Researcher: The target is a DUF2470 domain-containing protein from a Gammaproteobacteria bacterium: MKKLSEDDKDGIIEHMNSDHPDAVLLYLRHYAKLPLSESGVIVDVEENEIKVKATIRNKNSGELKNAMVVIPLIRRVETIKEAEHVMVEMFLAAKKALEV

The starting design is a 75-residue minibinder: SEEEEEESSASSGEDAEIERFIEALYDLLSELWDLEWKASRSGSGGASREAVKALERMMEAVIKAIRALEEIIAQ

Predicted complex (target, then binder):
């Protein structure tokens, strides 16, 4: 079974955090059901999930806290291009679902 | 198996060409997404919003094309 190399994972992480931080936030709000998320940074990518360090606002106190959040991918991926494809699909679906 | 090789050889050639097109569509999708992000950050009005929407429509179309081609080679 083909797997993402560590270089592949690093490239995906850098690309997403640098060029698509809006998508990371939408993944938190929609797929992780964390509507009070303010930002997120992907810290790991596996074939079936990503791990995000999320910054989440407490509704009552207004304080920000960090949490590690695991977000399952909608489909297992084995290459960089498949991973980007899945992440685009998840981004567009989240935008539609959140009406943004 | 000899059966797979005989039938798959001709079919495999077409599938390989379709897979090459899928690869090109992935590359296009990545570029469209990068442009969508750049447009969303640089915009300060309706024209920027319209450009973002157009790019997202293109991304949806490319995704649909990839899915359709993947179903063809999966048959």

How does it sit?

Modeller: These structures and binding changes are all computed, not measured. Two binder helices make the contacts. On the first, W33 lies among target M16, H20, A23, M87, V88 and F91, while E23 and D27 pair with target K81. On the second, M59 rests against target F91 and L92, and E56 and R67 form salt bridges with target K95 and E89, respectively.

Researcher: Is E36A+K53E worth synthesizing for tighter binding?

Modeller: No, it is predicted to bind worse. Alanine gives up E36's salt bridge to target K95 and its contact with F91, a plausible cost. Position 53 makes no lasting contact either way. The start remains the incumbent.

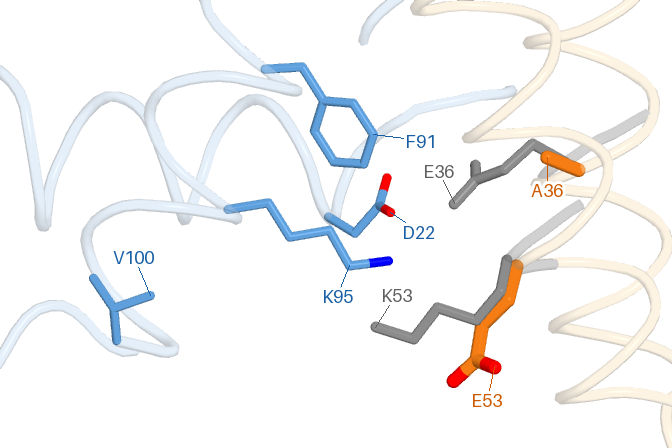
E36A+K53E near target D22, F91 and K95, with old side chains gray, new ones orange and target residues blue. Only one of the repeated predictions is pictured each time, with dashes for its possible hydrogen bonds; only those that persist from model to model count as bonds in the text.

Researcher: Is Y26Q+E50R a tighter or looser binder than the incumbent?

Modeller: Tighter, by prediction, so it becomes the incumbent. Tyrosine touches target K81 and H85, the smaller glutamine only K81, and position 50 stays off the interface. Binder E60 gains a salt bridge to target K96 while E23 loses its own, so the contacts offer no clear explanation.

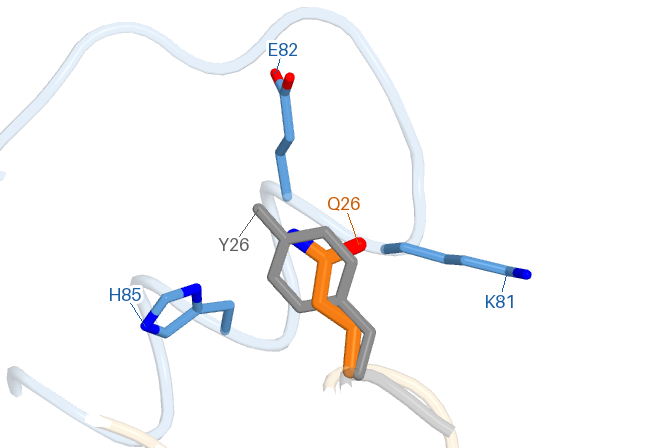
Y26Q beside target K81, E82 and H85.

Researcher: What happens with W37A?

Modeller: Predicted binding improves, and the mutation is carried forward. Tryptophan lies against target D19, P21 and D22 and hydrogen-bonds to D19's backbone. Alanine only grazes the area, and binder R41 takes over that bond. A flexible, positive side chain may suit this acidic stretch better than a bulky ring.

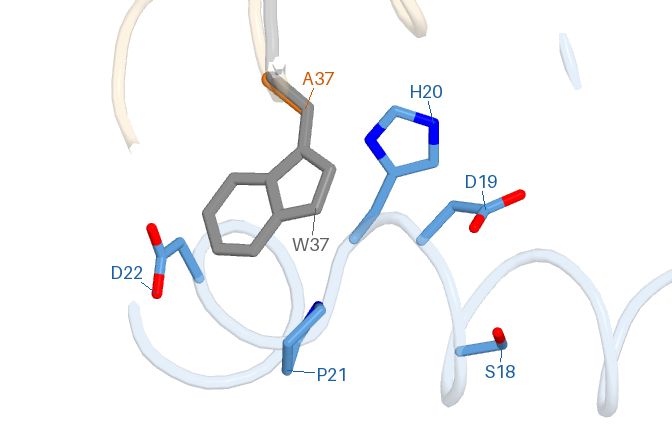
W37A beside target S18 through D22.

Researcher: What is the expected outcome of D27L+D34I+E36D?

Modeller: Likely impaired. Leucine loses the salt bridge to target K81, isoleucine cannot keep D34's hydrogen bonds to target H15 and H20, and the shorter aspartate no longer pairs with target K95. Any of these polar losses could be responsible.

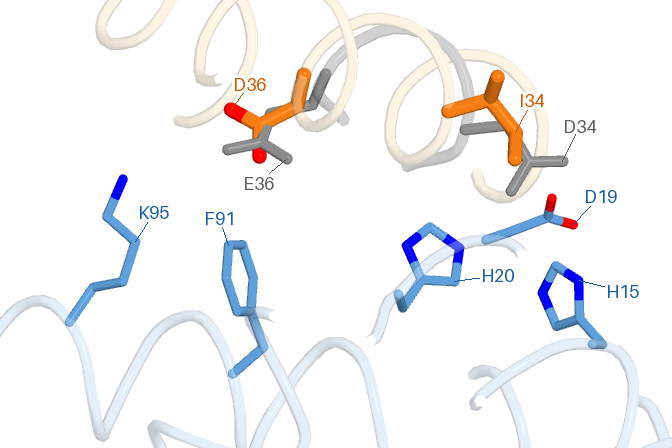
D34I+E36D near target H15, D19, H20, F91 and K95.

Researcher: Should W33Q+M59V bind worse than the incumbent?

Modeller: Yes, far worse in the prediction, with no reliable docking to inspect. Both original residues cover hydrophobic surface around target F91, which a polar glutamine and a short valine presumably fill poorly.

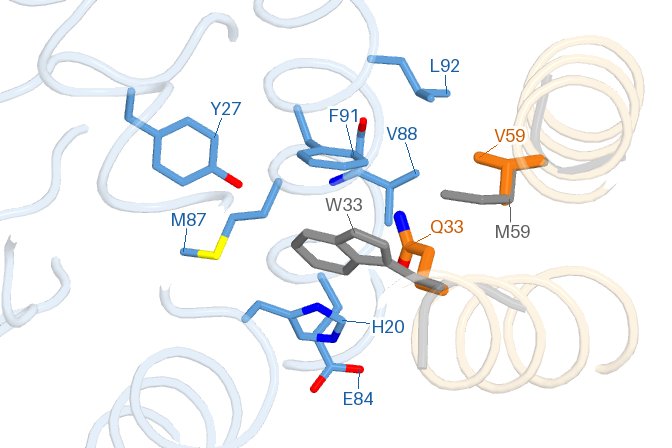
W33Q+M59V laid onto the earlier design's pose, near target M87, V88, F91 and L92.

Researcher: Is Q26D+W33F worth making?

Modeller: Probably not; predicted binding looks unchanged, so the incumbent stays. Aspartate trades contact with target K81 for a hydrogen bond to H85. Phenylalanine loses target A23 and M87 but keeps M16, H20, V88 and F91, suggesting that a smaller aromatic ring suffices.

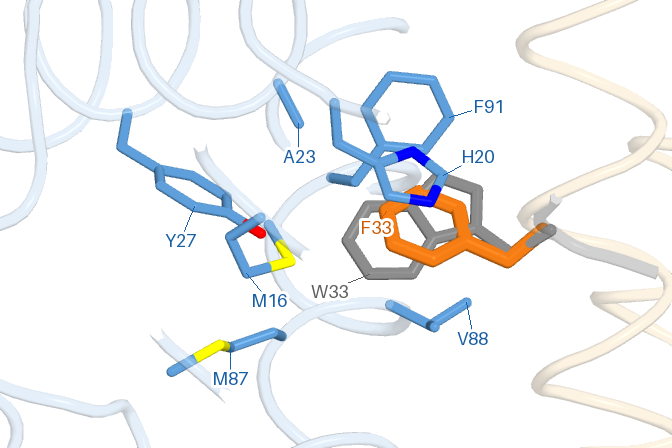
W33F among target M16, H20, V88 and F91.

Researcher: Is W33S+V52N+I66S tighter or looser?

Modeller: Much looser, as modelled. Serine 33 leaves the tryptophan's pocket mostly empty, serine 66 scarcely reaches target H85, and asparagine loses V52's faint contact with target K95. Lost hydrophobic packing is the likely cause, though the mutations cannot be separated.

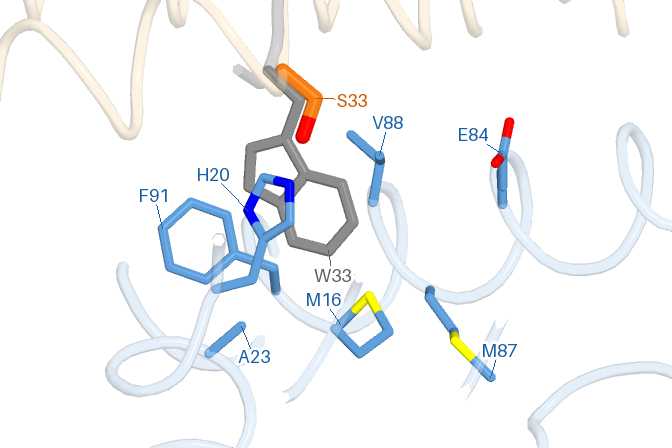
W33S among target M16, H20, V88 and F91.

Researcher: What happens if we go with S30R+W33F+S48A?

Modeller: Binding is predicted to improve, making this the incumbent. Serine 30 hydrogen-bonds to target E84, whereas the long, positive arginine forms a salt bridge with it and also lies against H15. Phenylalanine keeps all the tryptophan's partners except target M87, and position 48 makes no steady contact. The added reach at 30 could help, but no variant tests it alone.

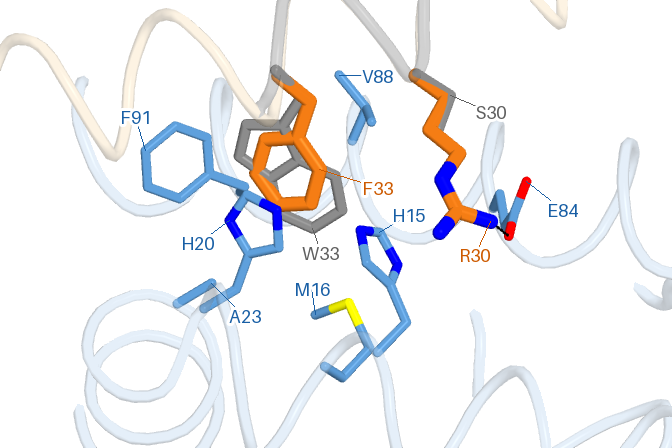
S30R+W33F near target H15, H20, E84 and F91.

Researcher: What outcome do you expect from R30Y+F33I?

Modeller: Likely severely impaired, and the model cannot place the binder with confidence. Tyrosine has no charge to offer target E84, and branched isoleucine may not fill the pocket as a flat ring does. Hydrophobicity alone may be insufficient at 33.

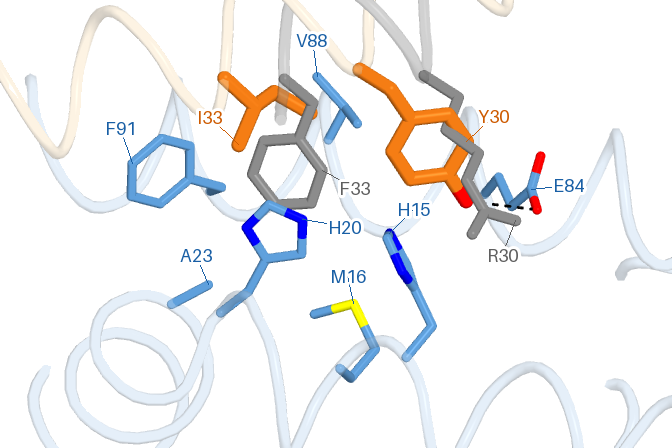
R30Y+F33I near target H15, H20, E84 and F91.

Researcher: Should L29E+D34N+E60L bind worse?

Modeller: Yes, it is predicted to be much worse, again without a trustworthy pose. Glutamate puts a charge where L29 meets target H85 and V88, probably a poor fit. Asparagine could also alter D34's bonds to target H15 and H20. E60 only brushes target L92.

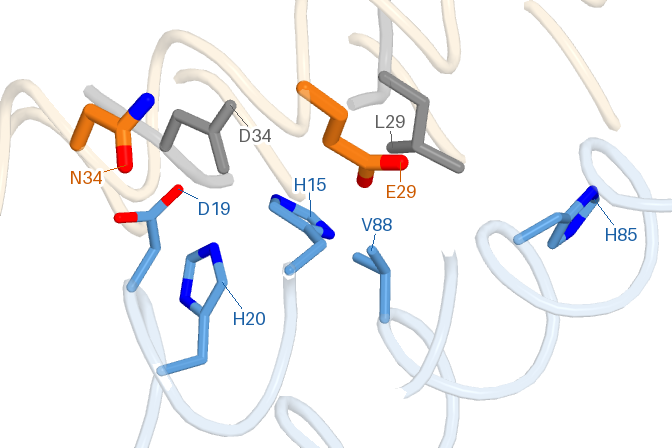
L29E+D34N laid onto the earlier design's pose, near target H15, H20, H85 and V88.

Researcher: Does E23Q+Q26W+R67W merit synthesis?

Modeller: No, it probably binds far worse. Tryptophan 26 adds contact with target E82 and a hydrogen bond to H85, but glutamine 23 nearly loses target K81, and tryptophan 67 touches target E89 without arginine's salt bridge. Added bulk apparently fails to make up for the missing charges.

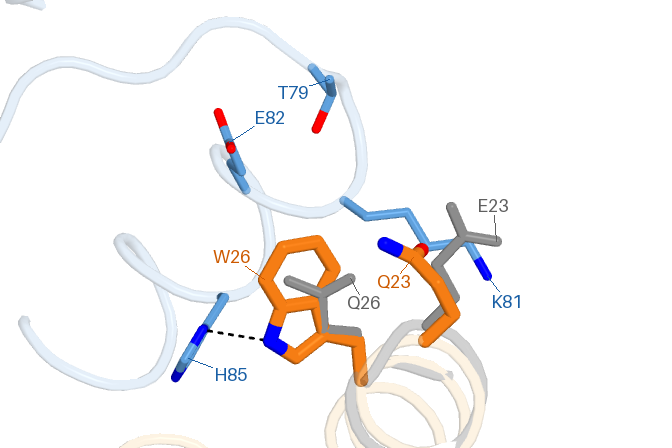
E23Q+Q26W near target K81, E82 and H85.

Researcher: Tighter or looser with E23L+R30N+R67L?

Modeller: Far looser, the model predicts. Asparagine hydrogen-bonds to target E84 but no longer reaches H15. The leucines hardly meet the target, and the salt bridge to its E89 is gone. Both variants that neutralize binder E23 and R67 fare badly, hinting that one or both charges matter.

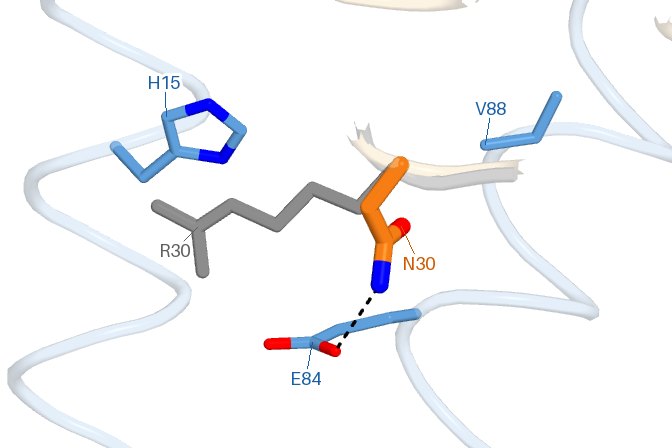
R30N beside target H15, E84 and V88.

Researcher: What does E56Q+I66Q do to binding?

Modeller: It weakens in the prediction. Glutamine 56 still rests on target L92 and K95, but K95 loses its salt bridges to both binder 56 and 36. Glutamine 66 adds a hydrogen bond to target H85, apparently too little to compensate.

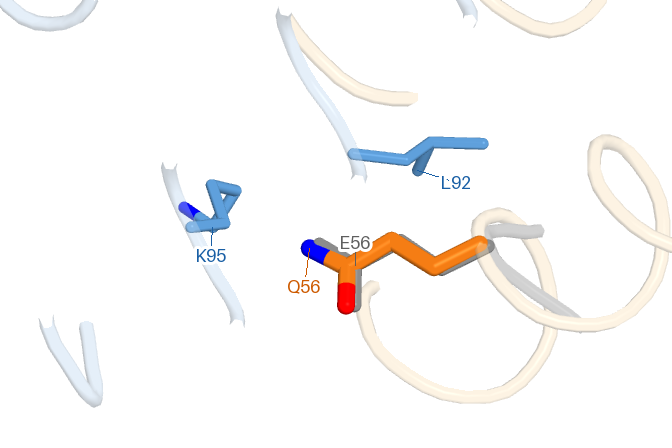
E56Q beside target L92 and K95.

Researcher: What is the expected result of F33W+R41K?

Modeller: Likely comparable, so the incumbent stays. Tryptophan regains target M87, while lysine loses arginine's hydrogen bond to the backbone of target D19. The changes may cancel, or both may be minor.

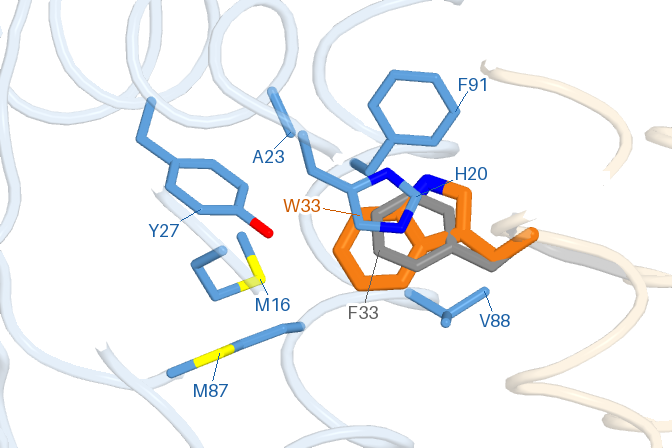
F33W among target M16, H20, M87, V88 and F91.

Researcher: Should L29I+I63N bind worse than the incumbent?

Modeller: No, it is expected to bind about the same, and it is not carried forward. Isoleucine preserves leucine's packing with target H85 and V88. Asparagine stays against target E89 and adds a hydrogen bond to H85, so position 63 seems to tolerate a polar group.

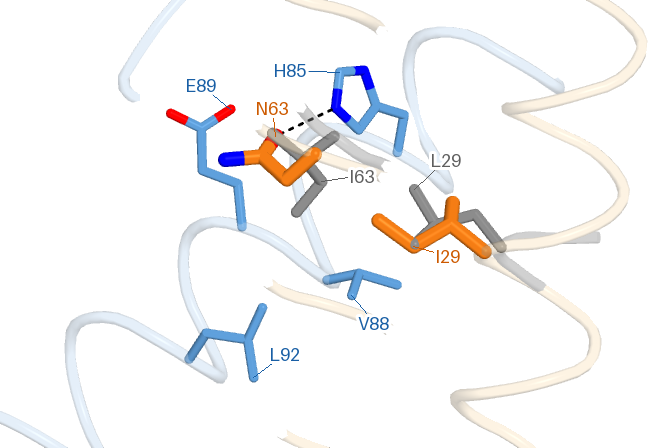
L29I+I63N near target H85, V88, E89 and L92.

Researcher: Is R30K+R41H worth synthesizing?

Modeller: Probably not; computed binding is about level. Lysine still lies along target H15 and E84, though without the salt bridge, so that pairing may be dispensable. Histidine hydrogen-bonds to target D22 instead of D19's backbone.

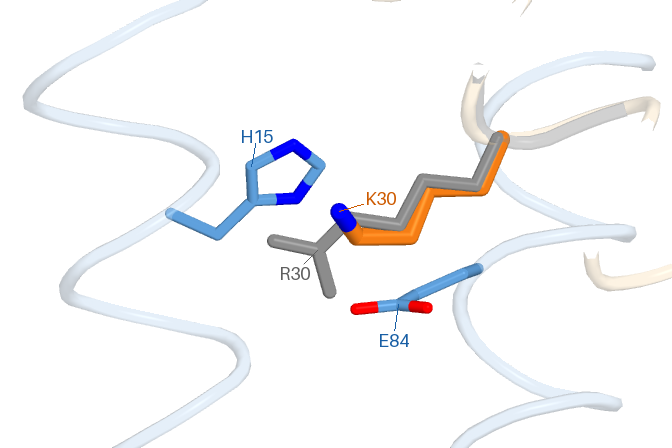
R30K beside target H15 and E84.

Researcher: Which design is best overall?

Modeller: The incumbent, carrying Y26Q+S30R+W33F+W37A+S48A+E50R. It has a confidently modelled interface and is predicted to bind far better than the start: SEEEEEESSASSGEDAEIERFIEALQDLLRELFDLEAKASRSGSGGAARRAVKALERMMEAVIKAIRALEEIIAQ

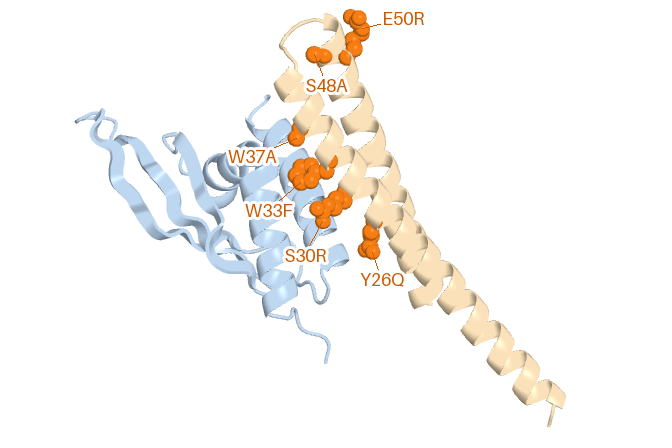
The final complex, with the target pale blue, the binder pale orange and side chains that differ from the start as orange spheres.

Researcher: What does this target want from a binder?

Modeller: The predictions favor an aromatic ring, phenylalanine or tryptophan, at binder 33, in the pocket lined by target M16, H20, V88 and F91. Around it they favor leucine or isoleucine at 29, methionine at 59, and a long, positive residue at 30 spanning target H15 and E84.

At the rim, they favor keeping binder E23 and D27 by target K81, D34 by the target's H15 and H20, E36 and E56 by target K95, and R67 by target E89. Alanine is preferred to tryptophan at binder 37, while 41 and 63 appear tolerant.

They argue against non-aromatic residues at 33, a charge at 29, and trading the rim's charges for neutral groups. Most of this rests on combined mutations, so the role of any single position is an inference.